Side-chain swaps in a minibinder against an ABM domain-containing protein

The target was an ABM domain-containing protein from a Xanthomonadales bacterium.

Target sequence: MYARMVKGQFKPDKFDFVTSTLEKEVIPLLKKQKGFRDEVSFFAKDMKEGYAISFWDNKTDLEKYEKEVYPKVHEKMADAYATQPVAHDFEIANSTWYKIHAA

Starting binder sequence: MVKVVERVLMKDKEGNILIAFVLEDENGNRYKALHEVLAGQPLVDGRIFLGKKALKDPKLAEEVEEEVKRVVAELAKQ

Modelled complex:
């Protein structure tokens, strides 16, 4: 199982836009992708910085998503970012937790 | 009041670590937190990020952070 992390800093007053866009547009698109398990979001207490982490069955499905679909996801969020977001792939090293609901 | 009930350890090729946590309160409500550790840093020196639900209540946010710090300190001893 693999995870893709996107970390971003947001323009002022974009927290509600970011959270709404993730819930209403991004997650429904991700649910259509082969190998998608879940996505979760985390934010700094000042609400100006956050992570979106998606979980995938395998590296091949994640890589296909990255090439073919993620540019559309980025475009939905692009105007909210104060700086270019950073994306990294993580291998899940040790997990008994494989069902994380989006919130 | 809140306790960690689940966790996921994630590593990248550079050695950065993410630990995602699910926490549960006395009423069974669930919250999420993330502990970010950059490569080469001790586990305890990481940063904590919170799920949206915990962010809405500053007192709850502090309780979640305190419990995450407690669990991370325990993991660092292993």
């Amino acid at each position: 199982m693999y995870a893709r992390m996107v970390k971003g800093q947001f323009k002022p007053d974009k927290f509600d836009f970011v959270t709404s866009t993730l819930e209403k547009e991004v997650i429904p698109l991700l649910k259509k992708q082969k190998g998608f398990r879940d996505e979760v979001s985390f934010f700094a207490k000042d609400m100006k910085e956050g992570y979106a982490i998606s979980f995938w069955d395998n590296k091949t499905d994640l890589e296909k998503y990255e090439k073919e679909v993620y540019p559309k996801v980025h475009e939905k969020m692009a105007d909210a970012y104060a700086t270019q977001p950073v994306a990294h792939d993580f291998e899940i090293a040790n997990s008994t937790w494989y069902k994380i609901h989006a919130a | 009041m809140v306790k960690v009930v689940e966790r996921v350890l994630m590593k990248d090729k550079e050695g950065n670590i993410l630990i995602a946590f699910v926490l549960e309160d006395e009423n069974g409500n669930r919250y999420k937190a993330l502990h970010e550790v950059l490569a080469g840093q001790p586990l305890v020196d990481g940063r904590i990020f919170l799920g949206k639900k915990a962010l809405k209540d500053p007192k709850l946010a502090e309780e979640v952070e305190e419990e995450v710090k407690r669990v991370v300190a325990e993991l660092a001893k292993q």

All structures and binding outcomes described here were computed, not measured.

Trial 1, E6W/V22L/E36W in the binder, was predicted to impair binding severely. Binder E36 had formed a salt bridge with target K7 and both hydrogen-bonded to and rested against target Y51. Tryptophan traded those interactions for contact with target M5. Binder W6 reached target K99, while position 22 made no lasting contact with either side chain. Losing the glutamate's polar partners was a plausible cause, though the swaps were not tested separately. The starting sequence remained the working design, the best so far and the basis for the next trial.

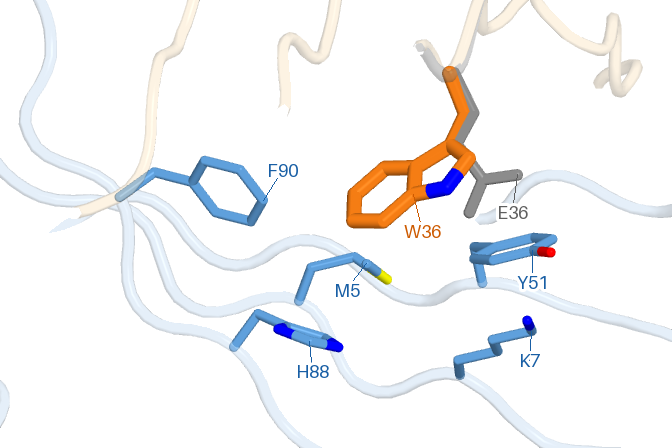
Binder swap E36W near target M5, K7 and Y51, with the old side chain in gray, the new one in orange and target residues in blue. Dashes in these pictures mark polar contacts in a single prediction; the text goes by what most predictions agree on, which may be fewer bonds.

In trial 2, R7G/L55V left predicted binding about the same and was not kept. Valine at binder position 55, in the first helix, touched target F15, F43, K45 and M47 just as leucine had, suggesting that a smaller hydrophobic residue could serve this patch. Binder R7 had no stable contact to lose.

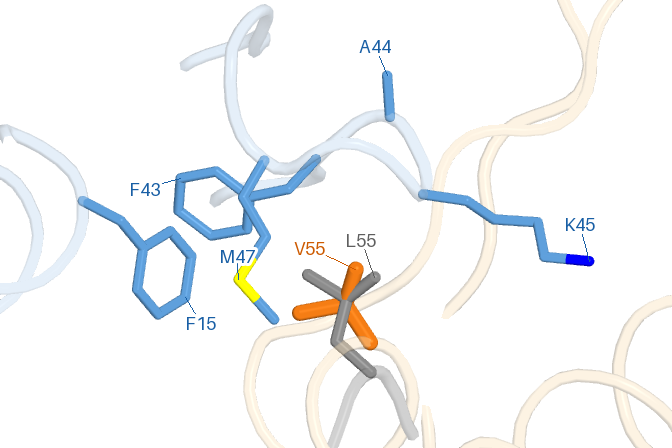
Binder swap L55V with target F15, F43, K45 and M47.

The pair in trial 3, L18V/A20R, was expected to hurt binding and was dropped. On the binder's second strand, V18 retained leucine's contacts with target M5 and F90 but no longer reached Y51. Binder R20 pressed against target F42, which alanine had only grazed. Either the shorter side chain or a bulky charge beside a nonpolar surface could have been responsible.

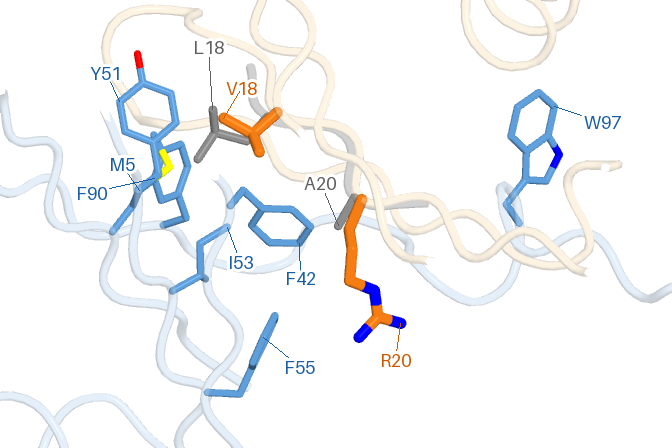
Binder swaps L18V/A20R with target M5, F42, Y51 and F90.

Trial 4 introduced L34F/F49L/L55Q, which was predicted to impair binding greatly and was discarded. Binder F34 kept leucine's contacts with target F42, Y51 and I53 and added M5, while binder L49 lost touch with target E49. Binder Q55 gained a hydrogen bond to the backbone of target A44 but left target F15 and K45. New backbone hydrogen bonds also formed along the binder's first strand, so added contacts were no guarantee of improvement. Crowding at position 34 or polarity at 55 may have outweighed them.

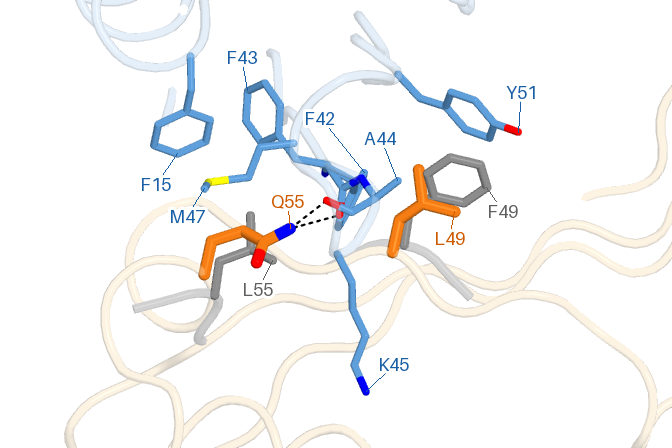
Binder swaps F49L/L55Q with target F15, F42, F43, A44 and Y51.

D12A/L34R, in trial 5, was expected to hurt badly and was rejected. The binder could not be placed reliably, so there were no new contacts to interpret. Previously, binder D12 had touched target F90, and binder L34 had sat among target F42, Y51 and I53. Burying arginine's charge in that hydrophobic cluster would probably be costly, although D12A may have contributed.

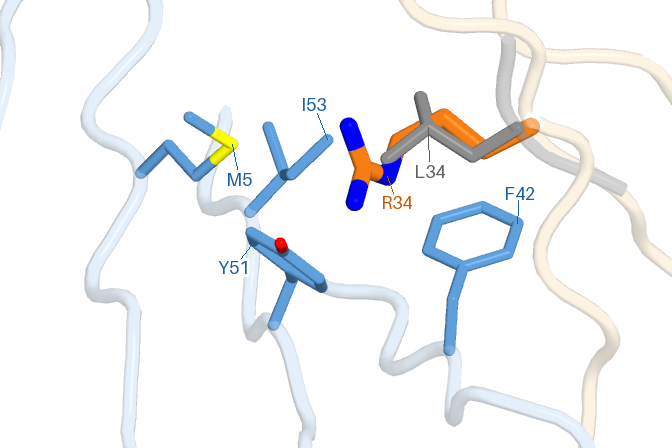
Binder swap L34R with target M5, F42, Y51 and I53.

Trial 6 combined L18D/E36Y/E65Y and was predicted to impair binding, so the working design stood. Binder D18 only brushed target M5 and F90, as might be expected of a short, charged group facing nonpolar neighbors. Binder Y36 still lay against target Y51, but without the hydrogen bond or the salt bridge to target K7. Binder Y65 touched target K45, whose salt bridge passed to binder E62. That compensation made positions 18 and 36 the likelier sources of the decline.

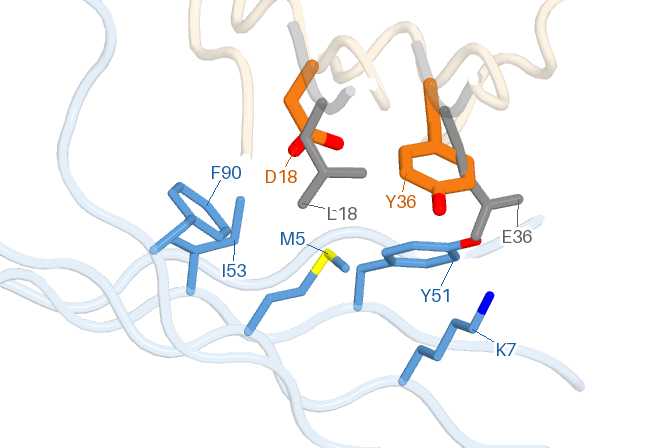
Binder swaps L18D/E36Y with target M5, K7, Y51 and F90.

With K52E/A73E in trial 7, predicted binding was essentially unchanged, and neither swap was retained. Binder residue 52 leaned on target T19 whichever charge it carried, and binder residue 73, in the second helix, had no persistent partner. The threonine contact apparently did not need a positive charge.

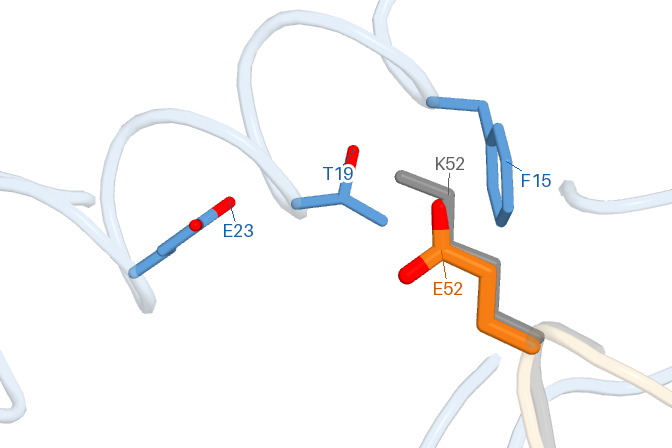
Binder swap K52E with target F15, T19 and E23.

Trial 8, N16Q/F21M/R47M, was expected to make little difference and was set aside. Binder R47 had formed a salt bridge with target E49 while lying near the positive charge of target K7. Methionine removed both the attraction and the repulsion, which may have roughly cancelled. Binder position 16 still only skimmed the target, and position 21 remained without a stable contact.

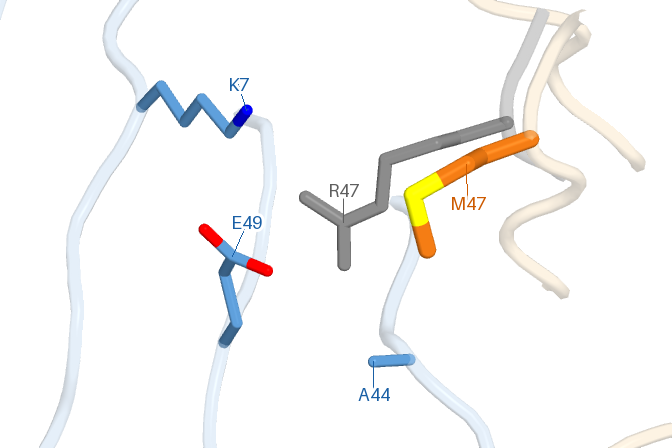
Binder swap R47M with target K7, A44 and E49.

In trial 9, L34I/G51S was predicted to impair binding and was not adopted. Binder I34 held on to target F42 and Y51 but lost I53, while binder S51, in a loop, grazed target S41 and F42 as glycine had. Isoleucine branches closer to the backbone than leucine and may have fitted less well. Alternatively, the loop may have needed glycine's backbone freedom.

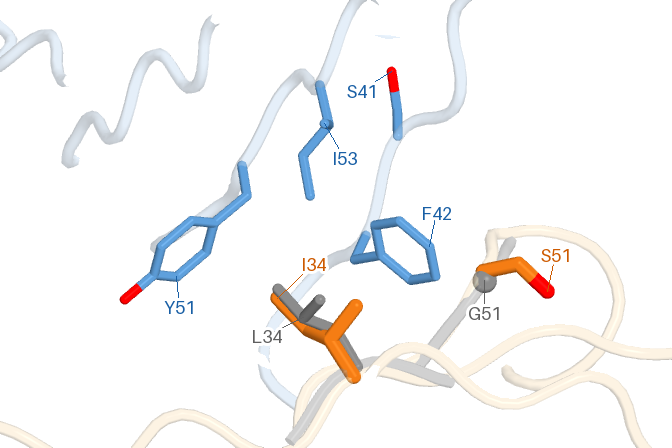
Binder swaps L34I/G51S with target S41, F42, Y51 and I53.

The swaps of trial 10, A33K/E36L/R47H, were expected to hurt binding substantially and went no further. No trustworthy arrangement of the complex emerged. The swaps removed the binder's salt-bridge partners for target K7 and E49, and put lysine where alanine had lightly touched target F42. Since binder R47 had been dispensable in trial 8, suspicion fell more on E36L or A33K.

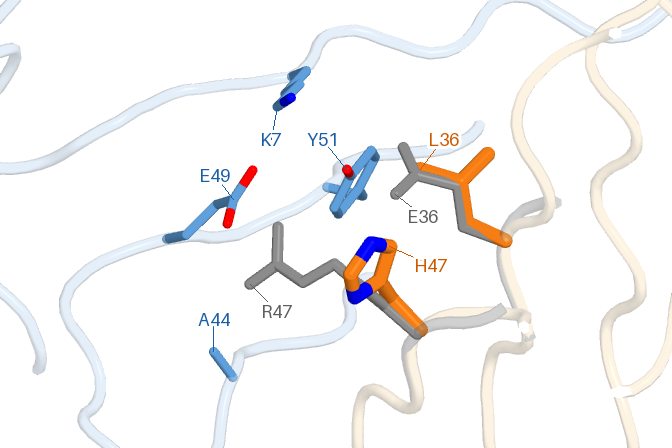
Binder swaps E36L/R47H with target K7, E49 and Y51.

Trial 11 brought K11Q/L18I, with no clear effect on predicted binding and no change to the working design. Binder I18 touched target M5 and Y51 but gave up F90, and binder position 11 stayed marginal. Binder L34 also lost contact with target I53 here, a warning against blaming that loss alone for trial 9.

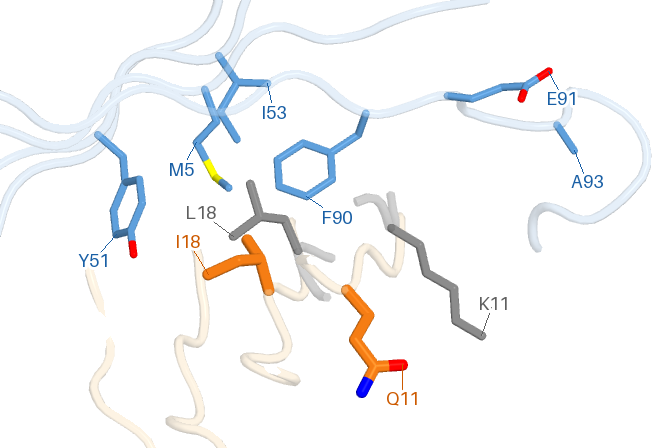
Binder swaps K11Q/L18I with target M5, Y51, F90 and E91.

E6P/L9I/F49K, in trial 12, was expected neither to help nor to hurt, and was not carried forward. Binder K49 preserved the ring's contacts with target F42, F43, A44 and Y51, perhaps through the hydrocarbon part of lysine, though target E49 lost its contacts with binder positions 47 and 49. Meanwhile binder P6 settled against target W97, and the first strand gained backbone hydrogen bonds with target A93, N94 and T96. Gains and losses may have balanced.

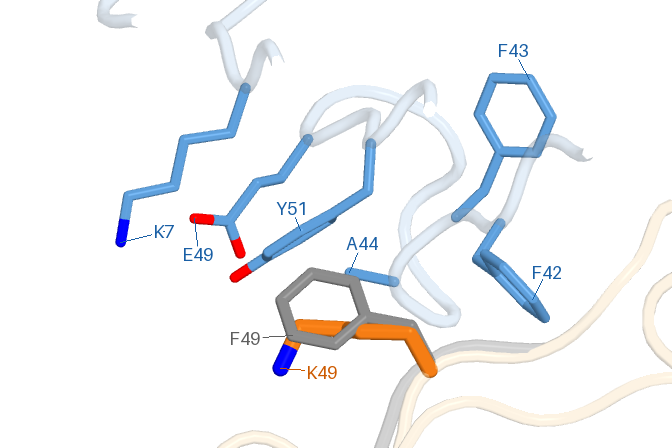
Binder swap F49K with target F42, F43, A44, E49 and Y51.

In trial 13, K32N/F49I was predicted to improve binding, and both swaps entered the working design. Binder N32 stayed against target V40 and F42 but lost lysine's contact with target I100 and its hydrogen bond to the backbone of target H101. Binder I49 kept target F42, F43 and Y51 while releasing A44 and E49. Elsewhere, binder M10 reached target I92, and binder R47 hydrogen-bonded to target Y51 and no longer sat close to target K7. Because the swapped residues themselves only lost contacts, the benefit may have been indirect, and neither swap could be credited alone.

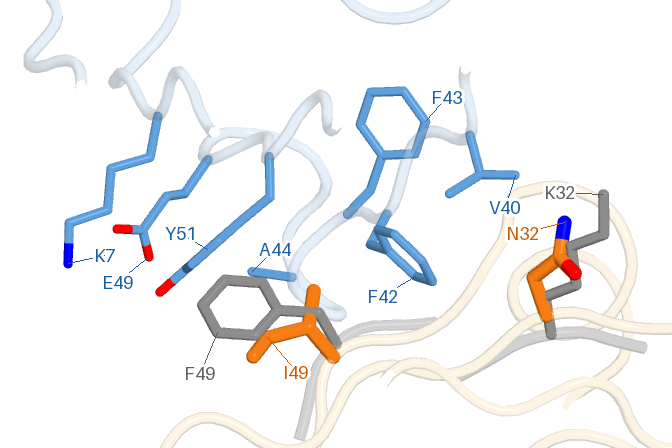
Binder swaps K32N/F49I with target V40, F42, F43 and Y51.

Trial 14, V8W/N16S/L34V, was predicted to impair binding sharply and was discarded. The modelled placement was too uncertain to give new contacts. In the working design, binder V8 had nestled against target I92, S95 and W97, binder L34 had met target F42, Y51 and I53, and binder N16 had hardly engaged. Tryptophan may have overfilled the first site, or valine underfilled the second.

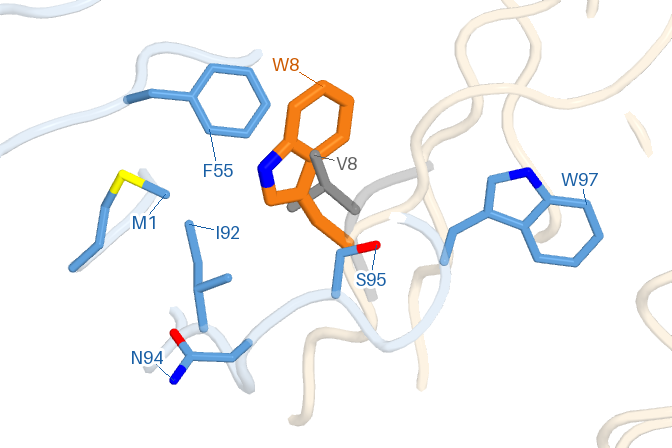
Binder swap V8W with target F55, I92, S95 and W97.

R7T/V22W/I49F, in trial 15, was expected to help and became the working design. Binder V22 had by then been touching target W97, whereas the larger tryptophan lay against target V40 and F55. The backbone hydrogen bonding of binder residue 7 shifted from target T96 to Y98. Restored binder F49 spread across target A44, E49 and G50 as well as F42, F43 and Y51. Broader coverage by the two aromatic side chains was a reasonable explanation, but the backbone shift could also have mattered.

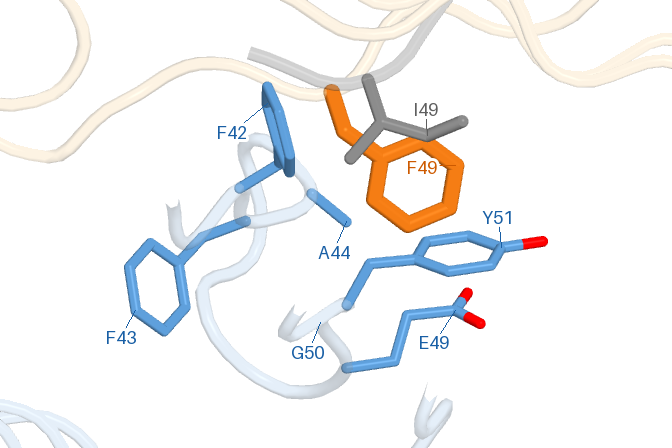
Binder swap I49F with target F42, F43, A44, E49, G50 and Y51.

Trial 16 applied W22T/N32W/L34I, which was predicted to impair binding heavily and was rejected. Binder T22 no longer reached target V40 or F55, and binder W32, despite its bulk, found no partners beyond target V40 and F42. Binder I34 kept target F42 but exchanged Y51 for I53. Losing the tryptophan's packing at position 22 probably mattered, though L34I had also been part of the decline in trial 9.

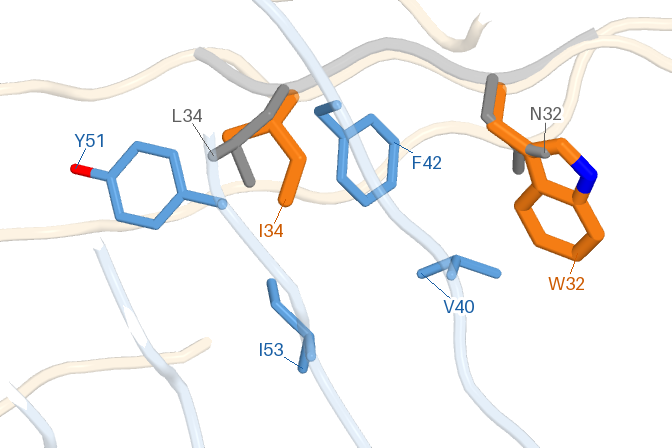
Binder swaps N32W/L34I with target V40, F42, Y51 and I53.

After R47K/F49V/L50M in trial 17, predicted binding stayed about level, and the swaps were left out. Binder K47 kept the salt bridge to target E49 without approaching target K7, and binder V49 still touched target F42, F43, A44 and Y51. Binder M50 preserved the hydrogen bond with target F43, which ran between backbones and so did not directly involve the side chain. Binder W22 lost target V40 but retained F55.

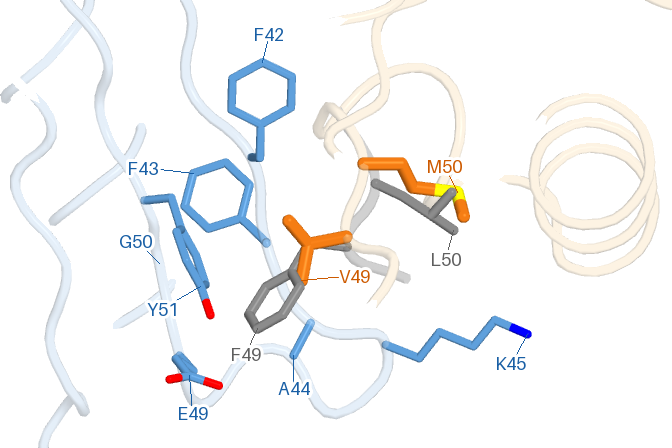
Binder swaps F49V/L50M with target F42, F43, A44 and Y51.

In trial 18, N32L/F49Y/L50V was expected to hurt greatly and was not kept. Local contacts did little to explain this. Binder L32 still met target V40 and F42, binder V50 kept the backbone bond to target F43, and binder Y49 lost target G50 but added a hydrogen bond to target E49. Elsewhere, however, binder W22 lost both target V40 and F55. As in trial 16, losing that packing may have been costly, even with new backbone bonds to target E91 and A93.

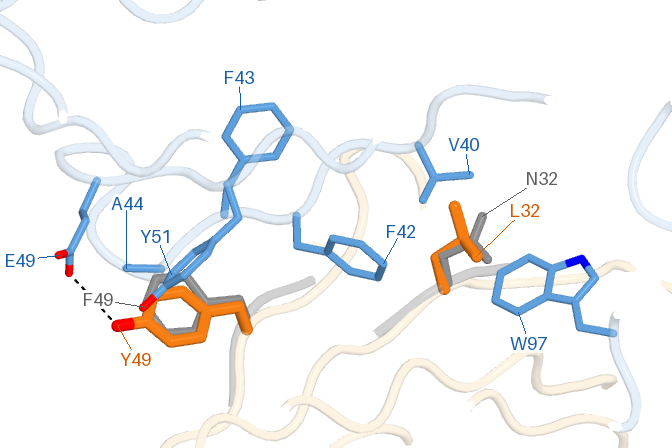
Binder swaps N32L/F49Y with target V40, F42, E49 and Y51.

The best design overall came from trial 15. It differed from the start by R7T/V22W/K32N and was predicted to bind far better, with a confidently modelled interface.

Final binder sequence: MVKVVETVLMKDKEGNILIAFWLEDENGNRYNALHEVLAGQPLVDGRIFLGKKALKDPKLAEEVEEEVKRVVAELAKQ

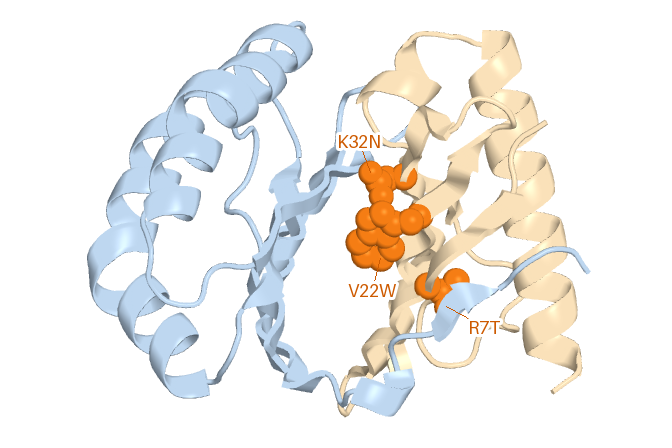
The whole final complex, with the target in pale blue, the binder in pale orange and side chains that differ from the start as orange spheres.

The predictions favored a binder that covered the target's hydrophobic strands and paired with nearby charges, although swaps always came in groups, so each preference was an inference. At the center, they favored binder L34 against target F42 and Y51, binder W22 against target V40 and F55, and binder E36 paired with target K7 and Y51. Medium-sized hydrophobic residues at binder positions 8, 10 and 18 extended the coverage to target M5, I53, F90, I92 and W97, with compact, polar N32 of the binder beside target V40 and F42. Backbone hydrogen bonds from binder positions 7 and 50 to target Y98 and F43, and salt bridges from binder K52 and E65 to target E23 and K45, supported this core.

Binder position 49 made its broadest contact as phenylalanine, yet designs with isoleucine, valine or lysine there held up. Position 55 accepted leucine or valine against target F15 and F43, and position 47 was fairly tolerant. The predictions disfavored combinations that replaced binder L34 or E36, took W22 off both its partners, or put a charge at binder position 18 or 20, tryptophan at 8, leucine or tryptophan at 32, leucine or tyrosine at 49, or glutamine at 55.